# Mutating a minibinder against an archaeal SWIM-type domain

The target is a SWIM-type domain-containing protein from a Thermoprotei archaeon.

Target sequence: MEREACTTLSQISEDALRLALAKLRARFRGKSKAWLKRCAKRLKDVQRVDVDSWAVKGRPELGDRYPSYLVRVIDGRYRCSCHSPYRPYAAKRRRSVCSHVGSVVLYRLVKRLGGLGDA

Starting binder: DDLFENLSNRKGDLLFEMLNYLVQQWADPNISAAEFRRRAMRLLARSRLSPAERRAYLRATRRLARFIRRRAQ

Structure prediction before any mutation:
Amino acid sequence: MEREACTTLSQISEDALRLALAKLRARFRGKSKAWLKRCAKRLKDVQRVDVDSWAVKGRPELGDRYPSYLVRVIDGRYRCSCHSPYRPYAAKRRRSVCSHVGSVVLYRLVKRLGGLGDA
Amino acid sequence: DDLFENLSNRKGDLLFEMLNYLVQQWADPNISAAEFRRRAMRLLARSRLSPAERRAYLRATRRLARFIRRRAQ
Repeated sequence: MEREACTTLSQISEDALRLALAKLRARFRGKSKAWLKRCAKRLKDVQRVDVDSWAVKGRPELGDRYPSYLVRVIDGRYRCSCHSPYRPYAAKRRRSVCSHVGSVVLYRLVKRLGGLGDA
Repeated sequence: DDLFENLSNRKGDLLFEMLNYLVQQWADPNISAAEFRRRAMRLLARSRLSPAERRAYLRATRRLARFIRRRAQ
């Protein structure tokens, strides 16, 4: 039986996904519709590895250089392995948010809102 | 609150780098769960994590290995 990516997708109600996307858009108002679409495309590639850590499969067609990315929440803030530890986001925080992080935020919203897709 | 304050100014996040290593091994479509675990444990043996960090690393190792096994079916 497929685990989290396929089970999550097959159990997500269309309404939960639509609401989660609306909430994602509201949270990241400076992001384009194209960015939102990338986050949605990545949803199947998100795998939780611990309570505060996710793996996101890399996709060359989405511009990825690496086969995978680690996203973690540290001290209440997201960090993605796609960013250099020596290059801060600081001045352009919202515009620099990668779609790997966006996909993890979407994944978490879907899980919370979907109630595991029971029906 | 700023969700993306840059943690790149924090040095010595050993757990992050070790978890990133696991994720890179997980991404190899041909790796077996046994080989994945062997690599994970070899890295752990050479590293010094706090007890809490060690538990987090081992949880991630188990979860990714289970995924690898199911993916191979």

All structures here are predicted, and every verdict on binding is computed from them, not measured.

## The second helix and the N-terminal loop

The first design changes the binder's leucine 43 to lysine, at a second-helix position with no steady target contact. The result is a better predicted binder and becomes the current lead. Lys43 makes no steady contact either, but the pose shifts: binder Asn6 and Asn9 settle against target His83 and Pro85, while binder Glu17 loses its salt bridge to target Arg79. The benefit is presumably indirect.

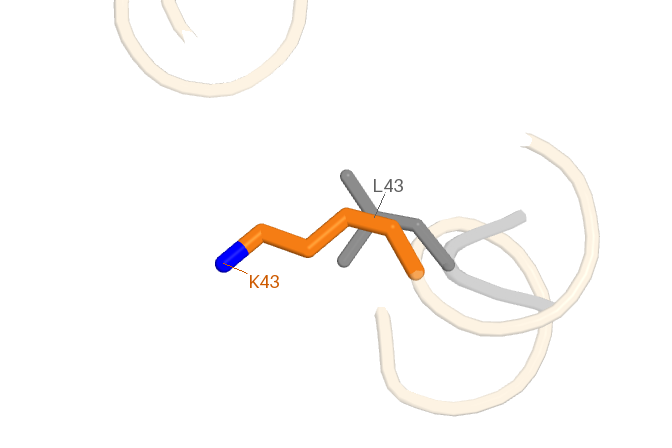
Leucine 43 to lysine, with the old side chain gray and the new one orange; target residues, blue in close-ups, are too distant to appear. Throughout, dashed lines are the polar contacts of just the one model drawn; only those that persist from model to model count as bonds in the text.

Next comes aspartate 2 to glutamate, in the binder's N-terminal loop, where Asp2 has no regular partner. Predicted binding is about the same, so the lead stays. Glu2 keeps the charge and likewise finds no partner.

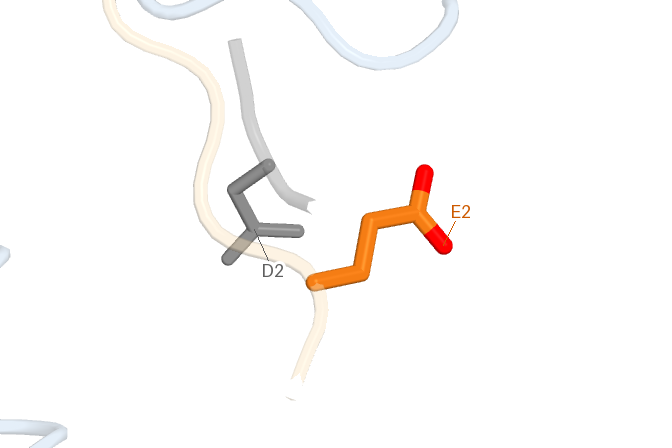
Aspartate 2 to glutamate, with no target residue near enough to draw.

Binder Asn6 rests against target His83 and hydrogen-bonds to it. Changing asparagine 6 to serine makes little difference and is not kept. Ser6 only grazes target Tyr78, but new contacts may compensate, including a salt bridge from binder Arg10 to target Asp75.

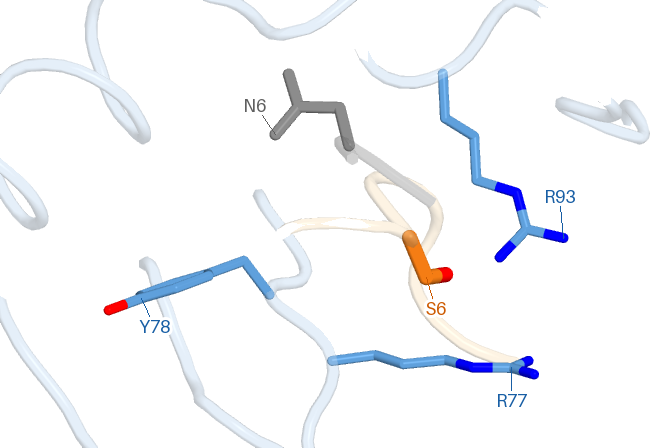
Asparagine 6 to serine, with target Arg77, Tyr78 and Arg93.

## The loop and the third helix

One design combines aspartate 2 to glutamate, asparagine 6 to proline, alanine 60 to valine and phenylalanine 67 to leucine. Asp2 is unengaged, while the others meet target His83, Val49 and Gln47, respectively. This is a better predicted binder, and all four mutations join Lys43 in the current lead.

Val60 reaches target Asp50 as well as Val49, Leu67 still meets target Gln47, and Pro6 just brushes target Arg94. Valine may fill space that alanine leaves open, and proline may stiffen the loop. Only Glu2 has been tried alone, without effect, so no single mutation can take the credit.

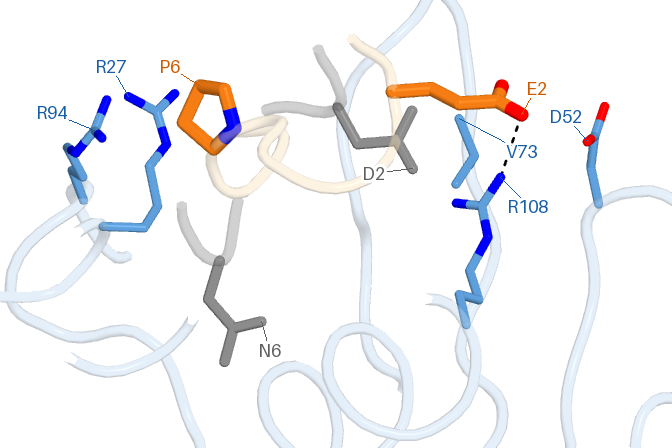
Asparagine 6 to proline and aspartate 2 to glutamate, with target residues including Arg27 and Arg94.

Leucine 7 to threonine replaces a loop residue that skims target Arg77 and His83. The prediction hardly moves, and the lead stands. Thr7 lies against target Arg79, apparently exchanging one peripheral contact for another.

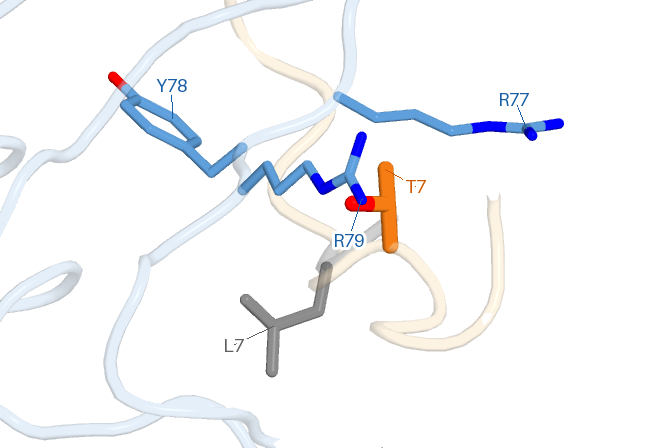
Leucine 7 to threonine, with target Arg77, Tyr78 and Arg79.

## The first helix and the target's strands

In the binder's first helix, Phe16 covers target Leu70, Arg72, Arg79, Cys80 and Ser81, and Gln24 hydrogen-bonds to the backbone of target Ser68. In the loop, Leu3 grazes target Tyr78 and Asn9 now has no steady partner. Combining leucine 3 to phenylalanine, asparagine 9 to glutamate, phenylalanine 16 to methionine and glutamine 24 to aspartate gives a far poorer predicted binder, which is dropped.

The contacts do not explain the loss. Met16 keeps the same neighbors, Phe3 leans on target Arg27 and Tyr78, and Asp24 gains a salt bridge to target Arg87. Flexible methionine may fit the patch less snugly than a flat ring, but its effect is not isolated.

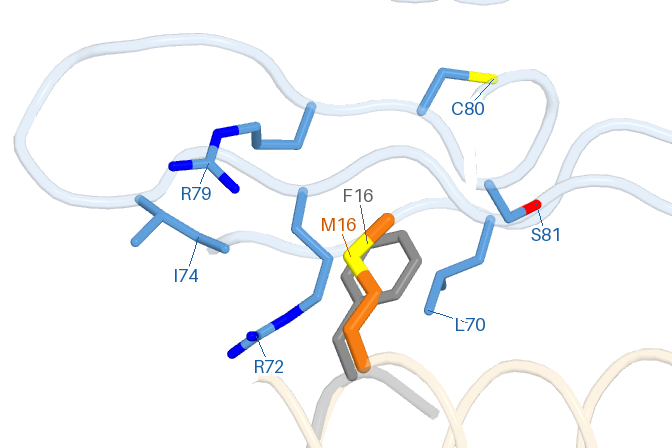
Phenylalanine 16 to methionine, with target residues including Leu70, Arg72 and Arg79.

Another design carries arginine 10 to isoleucine, phenylalanine 16 to leucine, leucine 19 to valine and arginine 59 to alanine. In the current lead, the arginines pair with target Asp75 and Asp50, respectively, while Leu19 joins Phe16 against target Arg72. This is a much poorer predicted binder and is discarded. No reliable pose emerges, so new contacts cannot be read. Removing salt bridges while shrinking hydrophobic side chains plausibly takes away too much support.

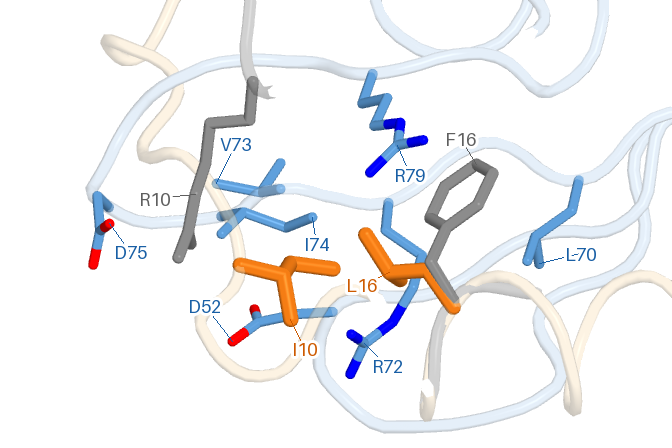
Phenylalanine 16 to leucine and arginine 10 to isoleucine, overlaid on the lead's pose near target Leu70, Arg72 and Asp75.

Phenylalanine 16 to tryptophan comes with phenylalanine 4 to methionine, proline 6 to leucine and glycine 12 to valine. Of these loop residues, only Pro6 touches the target, lightly, at Arg94. The combination is a poorer predicted binder, leaving the lead in place.

Trp16 extends the phenylalanine's contacts to target Ile74, and Leu6 grazes target Tyr86. However, the pose shifts, and binder Asn20 and Gln24 lose their respective holds on target Leu70 and the Ser68 backbone. The larger ring may displace the helix, though the loop mutations could contribute.

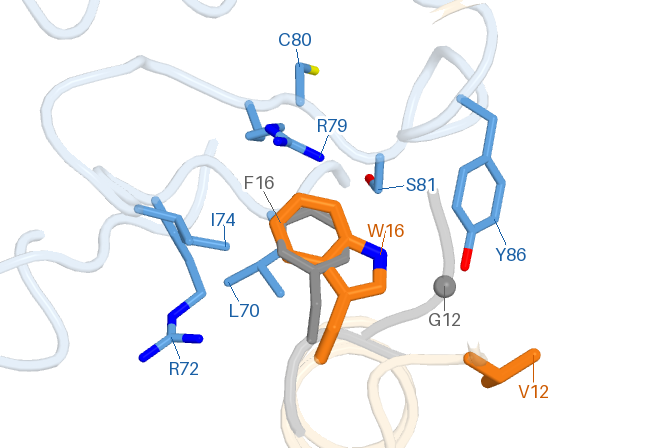
Phenylalanine 16 to tryptophan and glycine 12 to valine, with target residues including Leu70, Ile74 and Tyr86.

## Around the rim of the interface

Leucine 7 to tryptophan enlarges the residue skimming target Arg77 and His83. The design is neither a better nor a poorer predicted binder, so Leu7 stays. Trp7 rests on target His83 and Ser96, but as with threonine, added contact here seems to count for little.

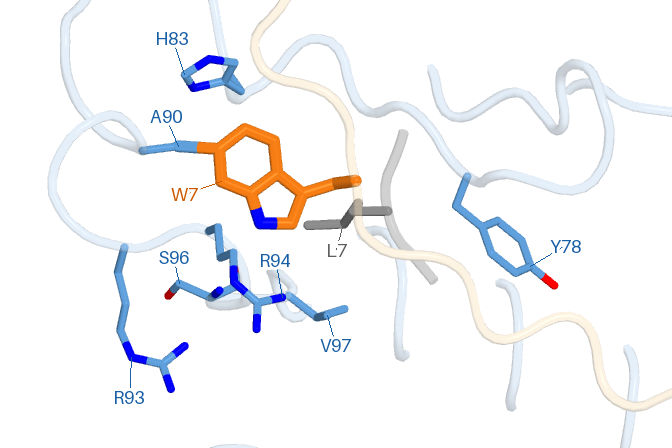
Leucine 7 to tryptophan, with target residues including His83 and Ser96.

The next design combines leucine 3 to phenylalanine, leucine 7 to isoleucine, arginine 10 to isoleucine and leucine 64 to tyrosine. The loop leucines make only glancing contacts, Arg10 pairs with target Asp75, and Leu64 in the third helix sits against target Val49. A far poorer predicted binder results and is set aside, with no trustworthy pose to inspect. Tyrosine may be too bulky at position 64. Ile10 is also suspect, since both designs lacking a reliable pose carry it, but neither mutation is tested alone.

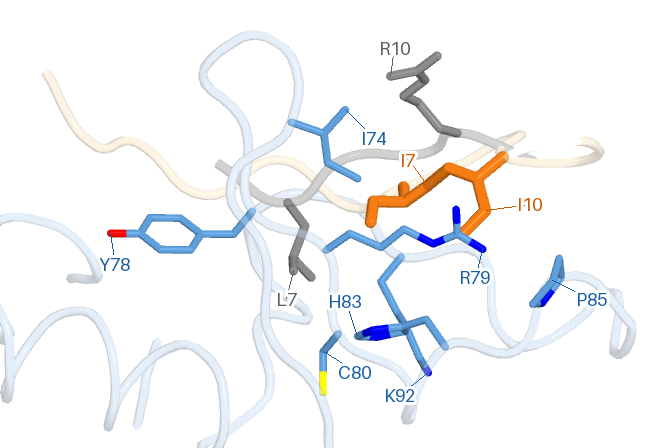
Leucine 7 to isoleucine and arginine 10 to isoleucine, overlaid on the lead's pose near target Ile74, Arg79 and His83.

Binder Ser8 lightly touches target Arg79. With serine 8 to tyrosine, predicted binding stays level and the lead is unchanged. The ring finds target Tyr89, perhaps too exposed a contact to add much.

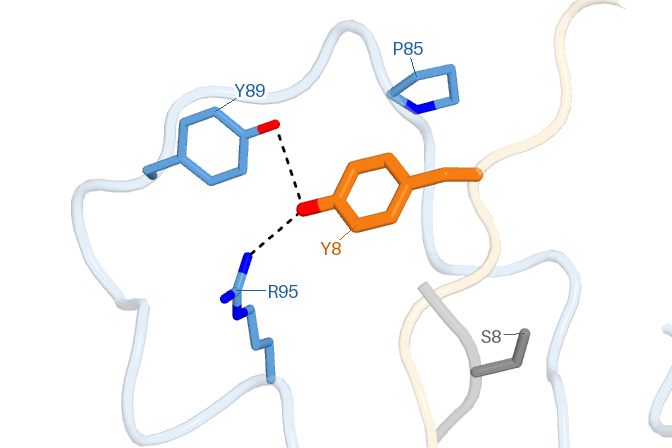
Serine 8 to tyrosine, with target Pro85, Tyr89 and Arg95.

Glutamate 17 to aspartate shortens a first-helix residue that has no steady contact in the current lead. It yields a comparable predicted binder and is not adopted. Asp17 is equally unengaged, which probably explains the tie.

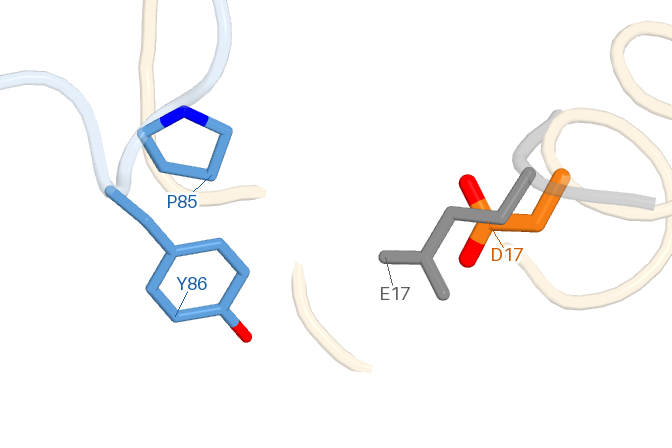
Glutamate 17 to aspartate, with target Pro85 and Tyr86.

Leucine 3 to aspartate, arginine 10 to serine, glutamine 24 to glutamate and leucine 67 to arginine arrive together, replacing residues that touch target Tyr78, Asp75, Ser68 and Gln47, respectively. The prediction roughly matches that of the current lead, which is retained.

Ser10 loses the salt bridge, but Glu24 forms one with target Arg87. The Asp3 backbone hydrogen-bonds to that of target Tyr78, and Arg67 bonds to the backbone of target Arg48. Gains may offset losses, and Arg10 appears dispensable in this setting.

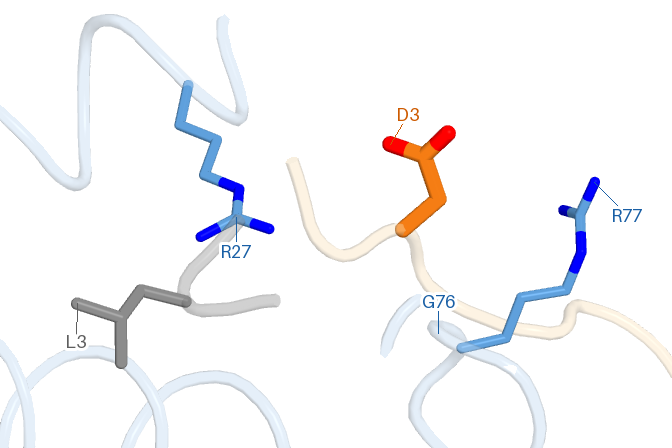
Leucine 3 to aspartate, with target Arg27, Gly76 and Arg77.

## Along the first helix and its adjoining loop

Binder Val23 nestles against target Ala55 and Ser68. Changing valine 23 to alanine makes a poorer predicted binder, so valine stays. Ala23 scarcely reaches either partner. Because this mutation stands alone, the loss can be assigned to it, most likely through the packing that valine's methyl groups supply.

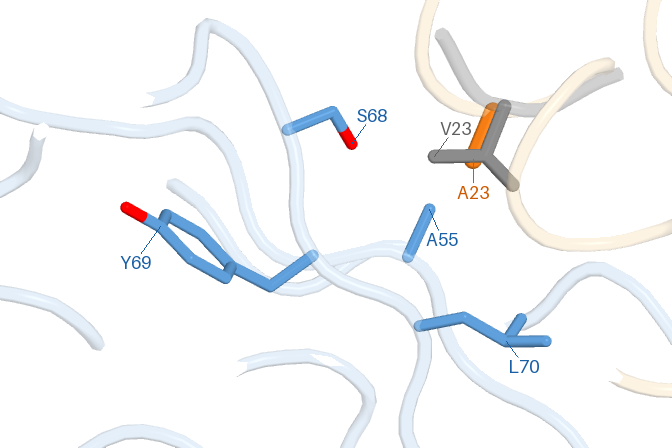
Valine 23 to alanine, with target Ala55, Ser68, Tyr69 and Leu70.

Leucine 19 to alanine is combined with leucine 3 to tryptophan, glutamate 5 to phenylalanine and asparagine 9 to lysine. Beforehand, Leu19 lies against target Arg72, Leu3 and Glu5 brush the strand around target Tyr78, and Asn9 is free. The outcome is a poorer predicted binder, and nothing carries forward.

Trp3 spreads over target Arg27, Tyr78 and Val105, whereas Ala19 leaves target Arg72 and merely grazes Leu70. Lost helix packing may outweigh the added loop contact, although the mutations cannot be separated.

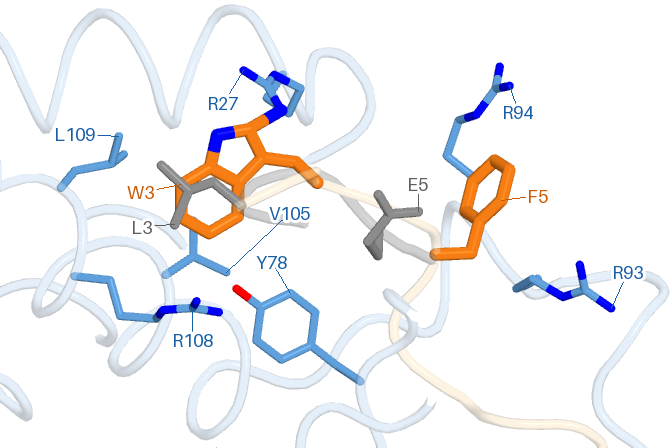
Leucine 3 to tryptophan and glutamate 5 to phenylalanine, with target residues including Arg27, Tyr78 and Val105.

Glutamate 17 to histidine removes the negative charge from an unpartnered position. Predicted binding is essentially unchanged, and the lead holds. His17 finds no steady contact either, suggesting a tolerant site.

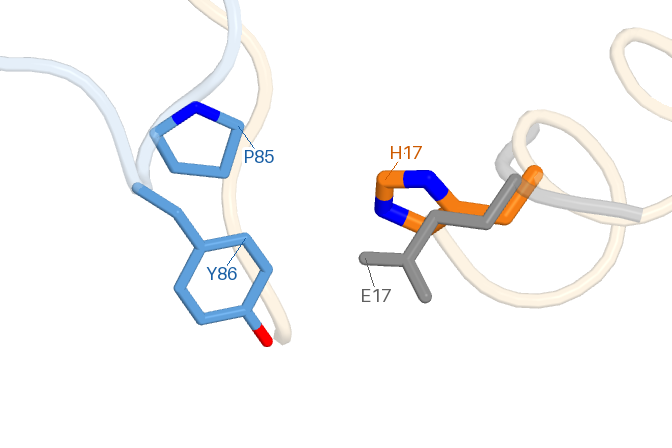
Glutamate 17 to histidine, with target Pro85 and Tyr86.

Glycine 12 to valine, now alone, adds a side chain where the loop has no steady contact. It gives an equivalent predicted binder and is not kept. Val12 only skims target Tyr86, and by itself is unlikely to explain the loss in the Trp16 design.

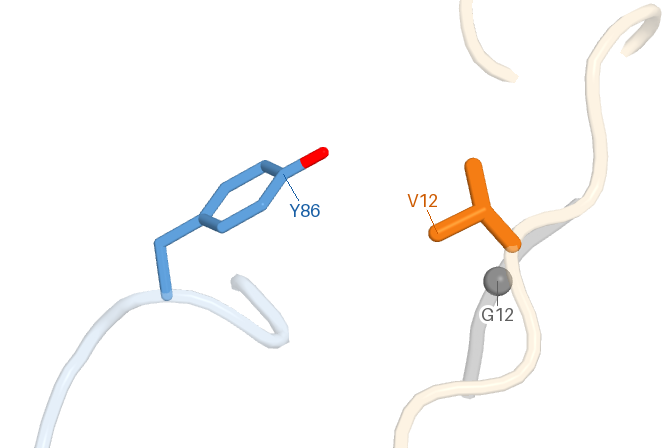
Glycine 12 to valine, with target Tyr86.

## What the target wants from a binder

The best design overall is the fourth, carrying Glu2, Pro6, Lys43, Val60 and Leu67. It is a far better predicted binder than the start, with a confidently modelled interface.

Its sequence: DELFEPLSNRKGDLLFEMLNYLVQQWADPNISAAEFRRRAMRKLARSRLSPAERRAYLRVTRRLARLIRRRAQ

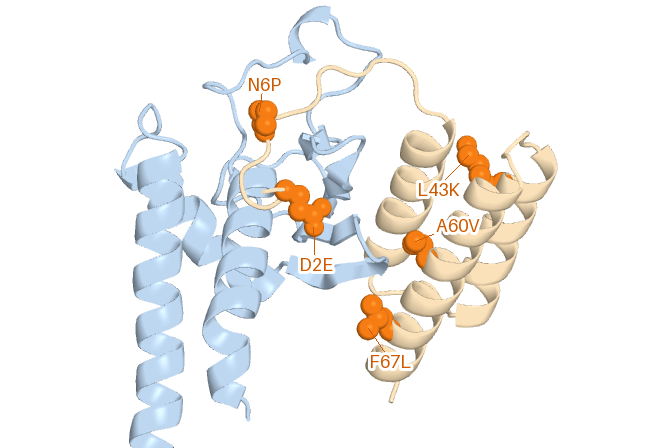
The whole final complex, with the target pale blue, the binder pale orange and the mutated side chains as orange spheres.

The predictions favor a first helix that lays well-fitted hydrophobic side chains across the target's strands. The clearest case is Val23, against target Ala55 and Ser68. Combined mutations also point to phenylalanine at 16, over target Leu70, Arg72 and Arg79, and leucine at 19. Alongside them, binder Asn20 and Gln24 hydrogen-bond to target Ser81 and Ser68, while binder Trp26 and Ala27, never varied, extend the packing.

On the third helix, the favored design has aliphatic Val60, Leu64 and Leu67 around target Val49 and Gln47, with Arg59 pairing with target Asp50. Binder position 17 and much of the loop tolerate change, though extra loop contact alone brings no predicted gain. The predictions argue against shrinking Val23 and, less certainly, against replacing Phe16, trimming Leu19 or Arg59, or introducing Ile10 or Tyr64.